# Antibody Fv designs against a Mesorhizobium sp. DUF6894 domain-containing protein

Target sequence: MRFFFDLVQDGVLSADDTGLDFGTAEAAKAEAARTVLEVAADLFHNPFRSLAIQLRDPSGRMIHIAELRFYARDMP

Starting heavy (HC) and light (LC) chains, each numbered sequentially: VH: QVQLVQSGSEVKKPGASVTVSCKASGYNVPNSLVHWVRQAPGQGLEWIGWILRYWGITNYGQKFEDRVSMTRETSISTAYMELRSLRSDDTAVYYCLTTYRRYGELFEYWGQGTLVTVSS VL: DIQMTQSPSTLSASVGDRVTITCRASQTVSIYLAWYQQKPGKAPNILIYKASNLQNGVPARFSGGGSGTEFTLTISGLQPDDFATYYCQQYYGNTSTFGQGTKVEIK

Predicted complex (target, then binder):
Amino acid sequence: MRFFFDLVQDGVLSADDTGLDFGTAEAAKAEAARTVLEVAADLFHNPFRSLAIQLRDPSGRMIHIAELRFYARDMP
Amino acid sequence: QVQLVQSGSEVKKPGASVTVSCKASGYNVPNSLVHWVRQAPGQGLEWIGWILRYWGITNYGQKFEDRVSMTRETSISTAYMELRSLRSDDTAVYYCLTTYRRYGELFEYWGQGTLVTVSS
Amino acid sequence: DIQMTQSPSTLSASVGDRVTITCRASQTVSIYLAWYQQKPGKAPNILIYKASNLQNGVPARFSGGGSGTEFTLTISGLQPDDFATYYCQQYYGNTSTFGQGTKVEIK
């Protein structure tokens, strides 16, 4: 079954028009969680407040979101 | 096993463009970066830019911003680098390399290099 | 772009020597510094990432140090296989630059 991993960085969508095949939706959701963490590590030099993978099934329906939110501030 | 195979060598005239391809096999994670690096004969390494292969998000070195385009075709696991307005000092071996992380370890694999020669 | 300056440009040494190569950045790159080894006709190989993390499969005689603007690569007990050119690379922020390289030659 083919799933699509759309990337959303601070509200800006980069669509996945190709997808990846998985045996189960659970496997695809686990990959979405891993992917969002690994992309965050690659983008940490370019600050973001939120980063998400929106997982779509073959019908185009969004079935899962793996999202990170980052907050940091100096303390007086 | 991860392998990166690049397109063959090219000879170009000044003012032309070149596109080098880089096909990955053996591992395909959405978050892999593809970097492009070149080395002129007898010279050091020069970083050109990177692309997040899966989504096409790019960052280029300042020297190349106006002349380089990095794209990809995810269905064939291939990244492309186009360099425009070639000059003789663009003669170099062009490398692609991919990096990704897994459980805290860094994995990095290099393509074999593509010689681009720019001469009149 | 952040400028990376290596010293020395060429280094002559004997097997068994301890050698140190220095890399200086024009502004802070925190710990986001890698070291590469390259032999003629071959693609470079990463040795060190995050200034001091040894890449898997790299011999323990290689070590990295430093942070901010000054970094070192040290080879303790130089071996015949270590005669090569070494490059530092900063990857702070979204762009990257290499140092000009250091050639380690047999004395």

All structures and effects described here come from a computational model and have not been verified by experiment.

## 1. HC L52->F

HC L52, in CDR-H2, has no persistent target contact. Predicted affinity of the variant is lower than that of the template, the best design so far, which changes only when a design surpasses it. No reliable binding pose emerges; the rigid ring may be too bulky here.

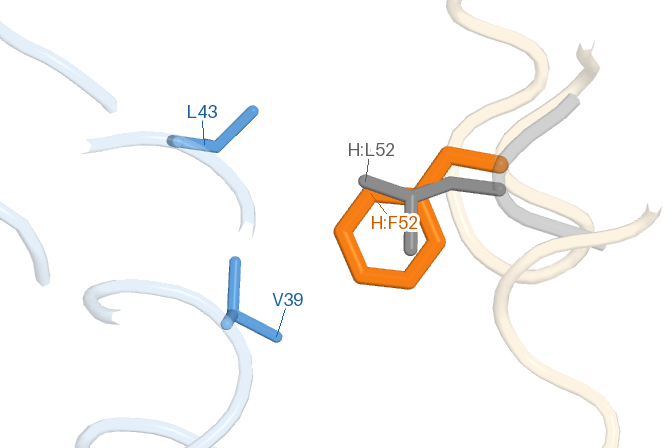
HC L52->F overlaid on the template pose near target V39 and L43, with the old side chain gray, the new orange and target residues blue. In every panel, a dashed line is a polar contact in that particular model; the text goes by what most predictions agree on, which may be fewer bonds.

## 2. HC N31->D + HC W55->R + HC R101->W + LC N94->Q

HC N31 rests against target E38 and V39. HC W55 hydrogen-bonds to the target F5 backbone and packs against L7, S14, T35, V39 and I53; the other sites make only glancing contact. The replacements are predicted to hurt binding, and the pose becomes uncertain. Arginine in a largely nonpolar pocket and aspartate beside target E38 are both plausible causes.

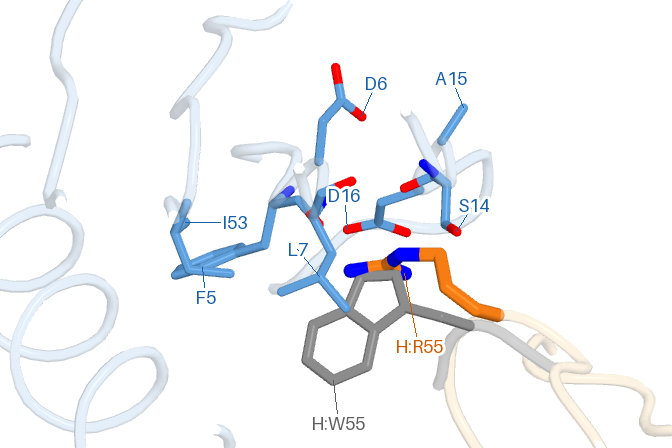
HC W55->R overlaid on the template pose near target F5, L7, S14 and I53.

## 3. HC Y54->E + HC R101->A + HC R102->V + LC Y32->F

HC Y54 lies against target D16 and L20 and hydrogen-bonds to the G19 backbone. The HC arginines graze target E38, while LC Y32 contacts target F44 and H45. With these replacements, predicted binding weakens. No pose is dependable, but adding acid and removing positive charge probably suits this acidic surface poorly.

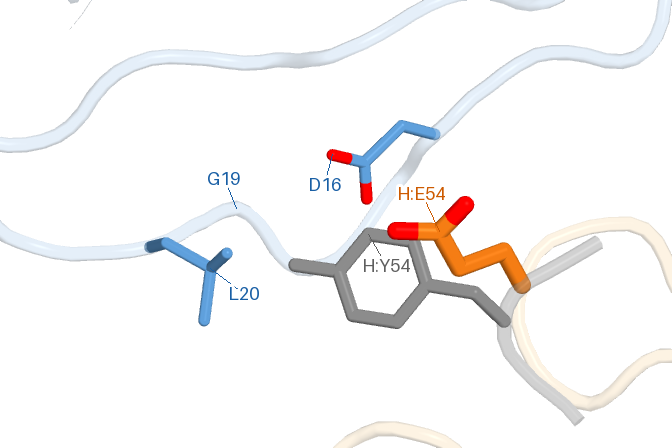
HC Y54->E overlaid on the template pose near target D16, G19 and L20.

## 4. HC L33->I + HC Y54->D + HC R102->S + LC Y92->L

HC Y54 sits on the target's D16–L20 loop, while HC L33, HC R102 and LC Y92 brush target D42, E38 and H45, respectively. Relative to the template, modelled binding deteriorates, leaving no trustworthy pose. An acid near target D16 is again a suspect, though not tested alone.

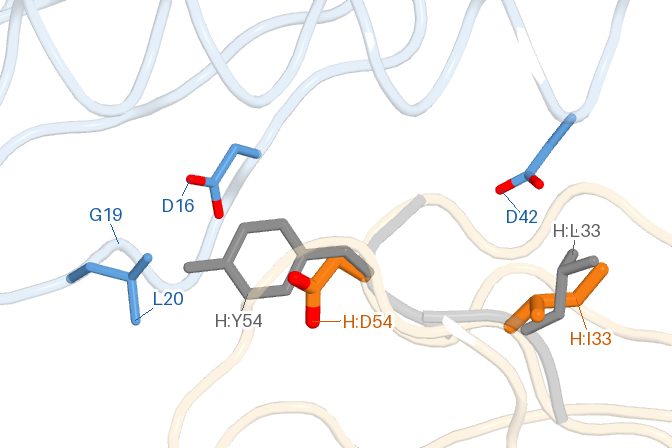
HC Y54->D + HC L33->I overlaid on the template pose near target D16, G19, L20 and D42.

## 5. HC L33->F + HC L52->I + HC Y103->H + LC Y91->A

HC L33, HC Y103 and LC Y91 lightly touch target D42, R34 and H45, respectively; HC L52 has no stable partner. The variant's predicted affinity is similar to the template's. HC F33 packs against target D42 and HC H103 grazes E38, but HC I52 and LC A91 lack steady contacts and HC N31 loses its packing on target E38. These small changes may cancel.

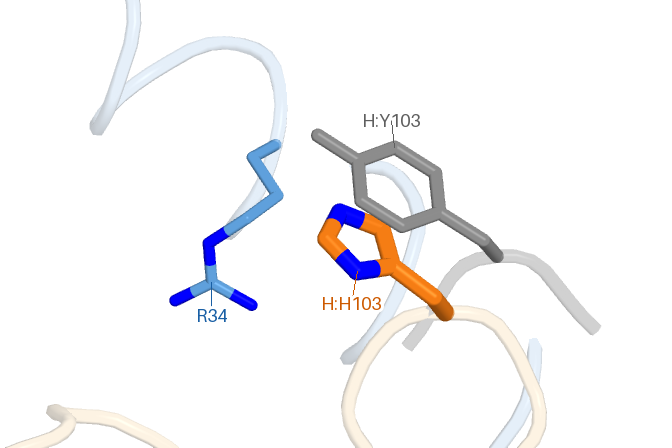
HC Y103->H near target R34.

## 6. HC N31->D + HC Y54->D + HC I57->F + HC R101->L

HC N31 contacts target E38 and V39, and HC Y54 the D16–L20 loop. HC I57 skims target L7 and S14, and HC R101 skims E38. This combination is expected to impair binding. The complex cannot be modelled reliably, possibly because each new aspartate would face a target carboxylate.

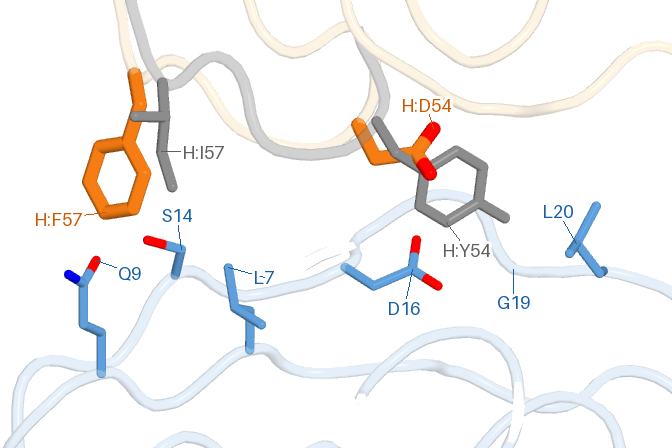
HC I57->F + HC Y54->D overlaid on the template pose near target L7, S14, D16 and L20.

## 7. HC Y54->E

HC Y54 packs against target D16 and L20 and hydrogen-bonds to the G19 backbone. With glutamate here, computed binding weakens and no clear pose remains. This replacement alone is thus enough to disrupt the model, probably through lost ring packing and repulsion from target D16.

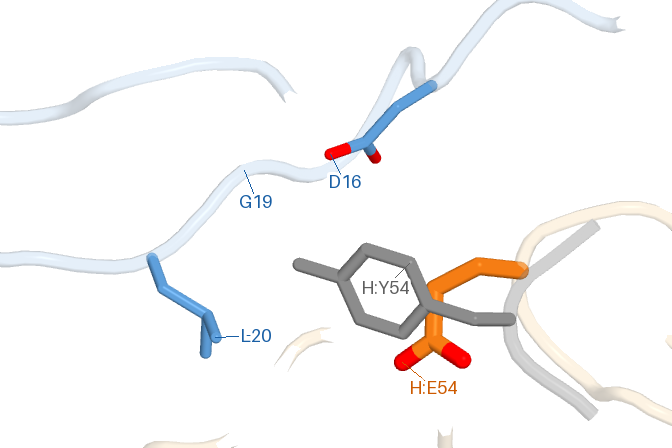
HC Y54->E near target D16, G19 and L20.

## 8. HC P30->F + HC W55->Y + HC R101->Y + LC Y32->S

HC P30 contacts target L20 and T35, and HC W55 fills the pocket beside F5. HC R101 grazes target E38, and LC Y32 meets F44 and H45. Predicted binding declines relative to the template, without a credible pose. Tyrosine may not reproduce the indole's fit and backbone hydrogen bond, although any of the replacements could contribute.

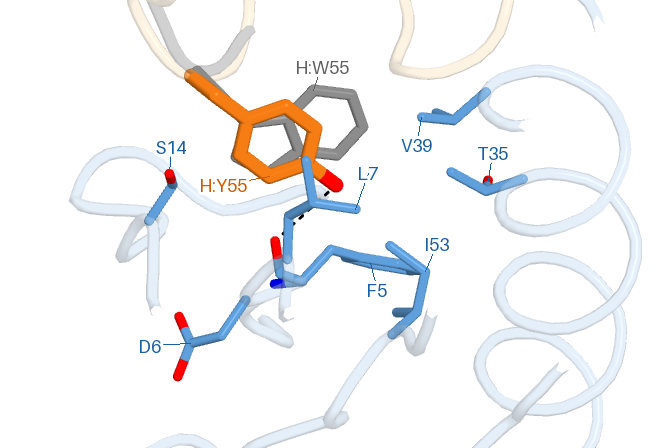
HC W55->Y near target F5, L7, T35, V39 and I53.

## 9. HC P30->R

HC P30, in CDR-H1, rests on target L20 and T35. The variant's predicted affinity is much higher, and it becomes the template. HC R30 still packs against target L20 and forms a salt bridge with E31, despite the nearby positive charge of R34. HC Y54 gains a hydrogen bond to target D16, while HC N31 loses its packing on E38. The longer side chain probably helps by reaching target E31.

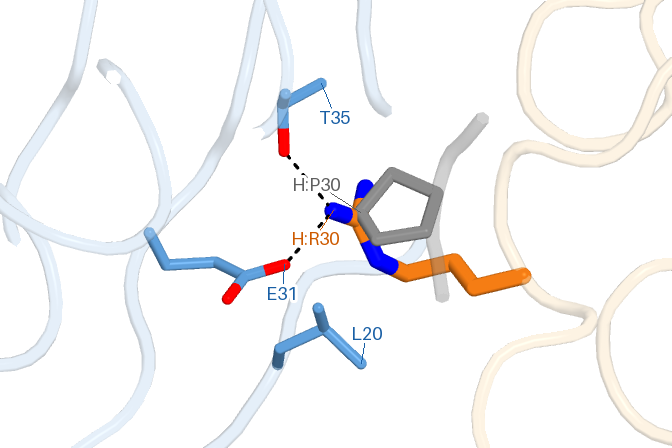
HC P30->R near target L20, E31 and T35.

## 10. HC L52->M + LC Y32->R + LC Y91->I + LC Y92->F

HC L52 now brushes target L7, V39 and L43. LC Y32 and LC Y92 pack against target H45, which LC Y91 grazes. The replacements are predicted to hurt binding severely. No reliable pose is found; disturbing the tyrosines around target H45 is one possible cause.

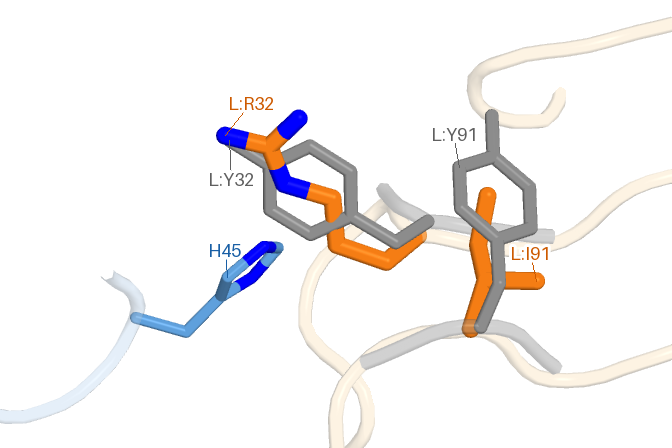
LC Y32->R + LC Y91->I overlaid on the template pose near target H45.

## 11. HC N31->S

HC N31 hydrogen-bonds to target E38. With serine, predicted binding holds roughly steady, and the template is kept. HC S31 retains the bond, suggesting that a small polar donor suffices, and HC R30 no longer lies close to target R34.

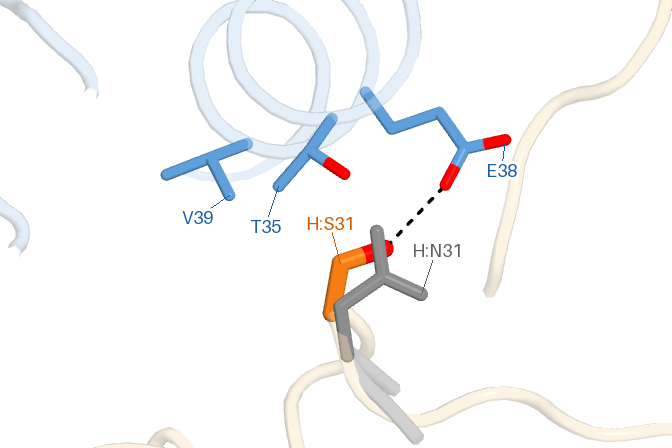
HC N31->S near target T35, E38 and V39.

## 12. HC R30->M + HC N31->S + LC I31->T + LC S96->Y

HC R30 contacts target L20 and pairs with E31 close to R34, while HC N31 bonds to E38. Neither LC site has a steady contact. Modelled binding improves greatly, and all four replacements enter the template.

HC M30 packs against target F5, L20, E31 and T35, and HC S31 both bonds to and packs against E38. HC R102 gains salt bridges with target E31 and E38; the new LC residues still lack partners. Methionine may fill the patch while freeing target E31 for HC R102, but its contribution is not isolated.

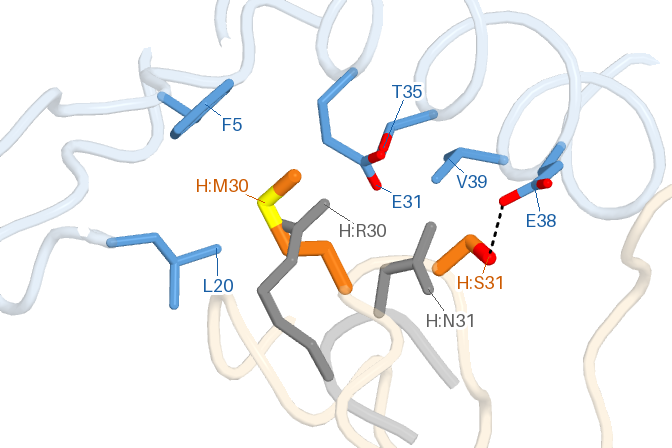
HC R30->M + HC N31->S near target F5, L20, E31, T35 and E38.

## 13. HC N28->D + HC S31->R + HC R101->L + LC Y32->D

HC N28 grazes target L20, and HC S31 bonds to E38. HC R101 contacts target A41 and pairs with D42, while LC Y32 lies against H45. Predicted affinity is far below the template's.

HC R31 packs against target T35 and pairs with E31 near R34, while HC R102 loses E31 and HC M30 loses T35. HC L101 gives up the salt bridge, LC D32 only brushes target H45, and HC D28 has no partner. Competition between arginines and the lost pairing with target D42 may both matter.

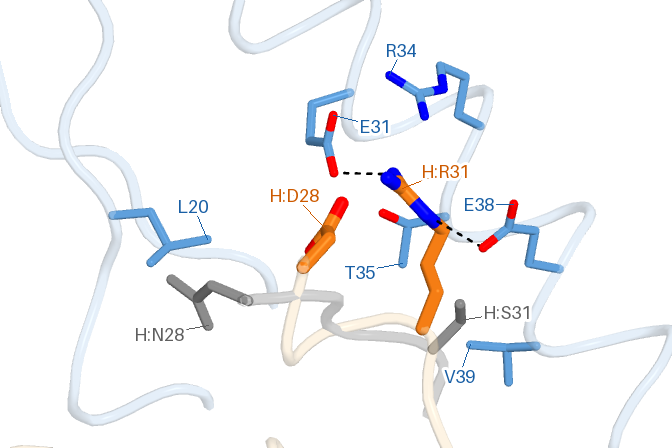
HC S31->R + HC N28->D near target L20, E31, R34, T35 and E38.

## 14. HC R53->T

HC R53, in CDR-H2, has no persistent target contact. Its replacement is expected to harm binding substantially. Threonine has none either, yet HC W55 loses target T35, framework residue HC T74 loses T18, and HC R102 loses its salt bridge with E31. The arginine may act indirectly, through loop shape or overall charge.

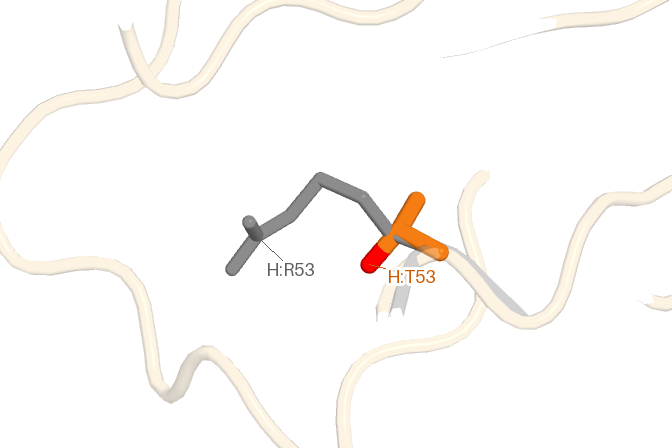
HC R53->T, with no target residue near enough to be drawn.

## 15. HC S31->H + HC W50->Y + HC L52->M + LC Y32->N

HC S31 bonds to target E38, while HC W50, HC L52 and LC Y32 pack against target L43, V39 and H45, respectively. With these replacements, predicted binding weakens.

HC H31 keeps the bond and packs along target T35, E38 and V39. LC N32 hydrogen-bonds to target H45, and the HC Y103 backbone to E38. However, HC Y50 only grazes target L43, HC M52 shifts to L7, and HC M30, HC L33 and HC W55 lose target E31, D42 and T35, respectively. The lost packing apparently outweighs the new bonds.

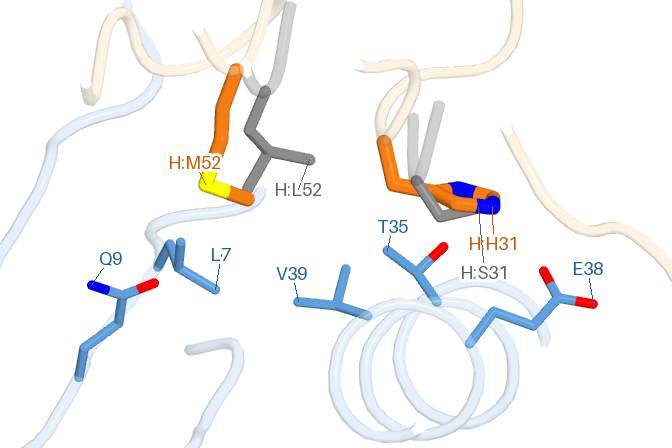
HC S31->H + HC L52->M near target L7, T35, E38 and V39.

## 16. HC M30->W

HC M30 packs against target F5, L20, E31 and T35. Relative to the template, computed binding deteriorates. Tryptophan keeps these partners and hydrogen-bonds to target E31, and LC Y91 gains packing on H45. However, HC R102 loses its salt bridge with target E31, and HC S31 and HC W55 lose packing on E38 and T35, respectively. The large ring probably unsettles its neighbours.

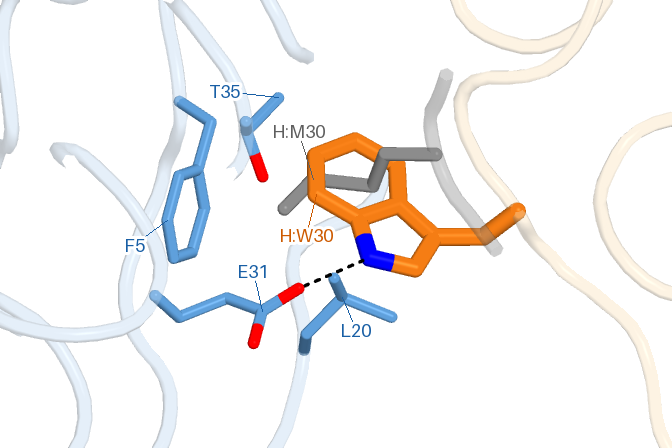
HC M30->W near target F5, L20, E31 and T35.

## 17. HC L52->N + HC I57->R + HC R102->L + LC Y32->F

HC L52 contacts target V39, HC I57 skims L7, Q9 and S14, and LC Y32 meets H45. HC R102 pairs with target E31 and E38 while lying against the like-charged R34. The variant's predicted affinity is much lower, with no dependable pose. Leucine cannot form those salt bridges, and the new polar CDR-H2 residues may also be poorly accommodated.

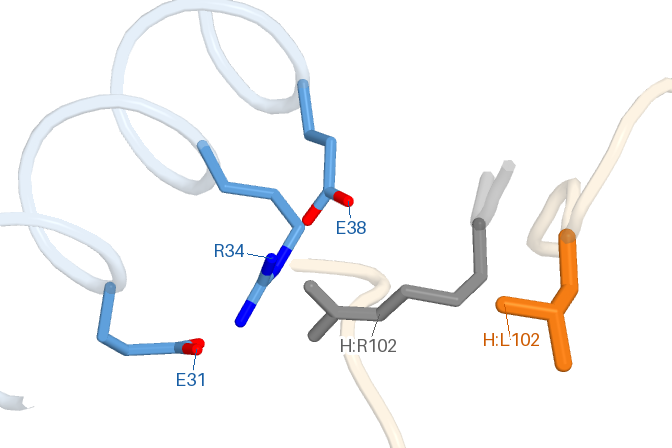
HC R102->L overlaid on the template pose near target E31, R34 and E38.

## 18. HC V29->P + HC E105->R + LC N53->T + LC N94->K

HC V29 grazes target E38, and LC N94 hydrogen-bonds to target N46; the other sites lack steady contacts. The replacements are predicted to help binding, and all are retained. LC K94 merely brushes target H45 and the rest have no stable partner, so contacts do not explain the gain. Added positive charge or a stiffer CDR-H1 might contribute.

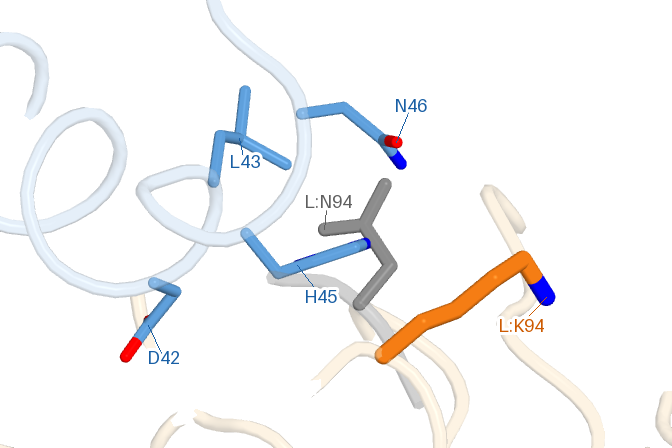
LC N94->K near target D42, L43, H45 and N46.

## Final design and target preferences

Design 18 is the best overall, with a confidently modelled interface and far stronger predicted binding than the starting Fv.

Final sequence: VH: QVQLVQSGSEVKKPGASVTVSCKASGYNPMSSLVHWVRQAPGQGLEWIGWILRYWGITNYGQKFEDRVSMTRETSISTAYMELRSLRSDDTAVYYCLTTYRRYGRLFEYWGQGTLVTVSS VL: DIQMTQSPSTLSASVGDRVTITCRASQTVSTYLAWYQQKPGKAPNILIYKASTLQNGVPARFSGGGSGTEFTLTISGLQPDDFATYYCQQYYGKTYTFGQGTKVEIK

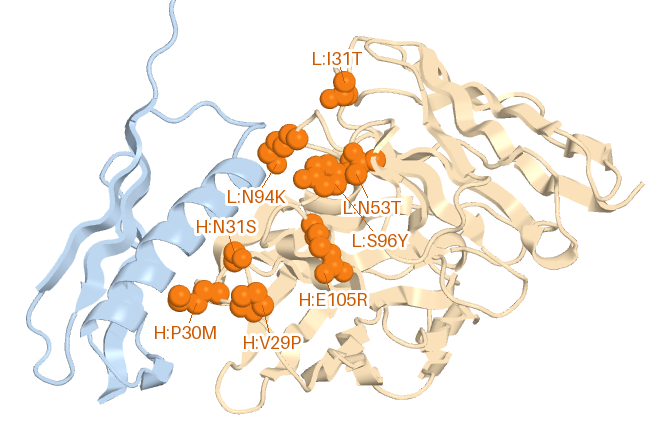
The final complex, with the target pale blue, the binder pale orange and side chains that differ from the start as orange spheres.

The predictions favor an interface carried by the heavy chain. HC W55 supplies an indole that fills the pocket around target L7, V39 and I53 and bonds to the F5 backbone, while HC Y54 supplies a hydrogen-bonding ring for the D16–L20 loop. HC 30 suits a long, flexible side chain, with methionine in the best design, and HC 31 a small donor for target E38. HC W50 and HC L52 cover target L43 and V39, and arginines at HC 101 and HC 102 pair with target D42 and with E31 and E38, respectively.

The predictions disfavor an acid at HC 54, phenylalanine at HC 52, tryptophan in place of HC M30, and threonine in place of HC R53, even though that arginine makes no steady contact. Replacing HC W55 or LC Y32 also accompanies weaker modelled binding, although neither is tested alone.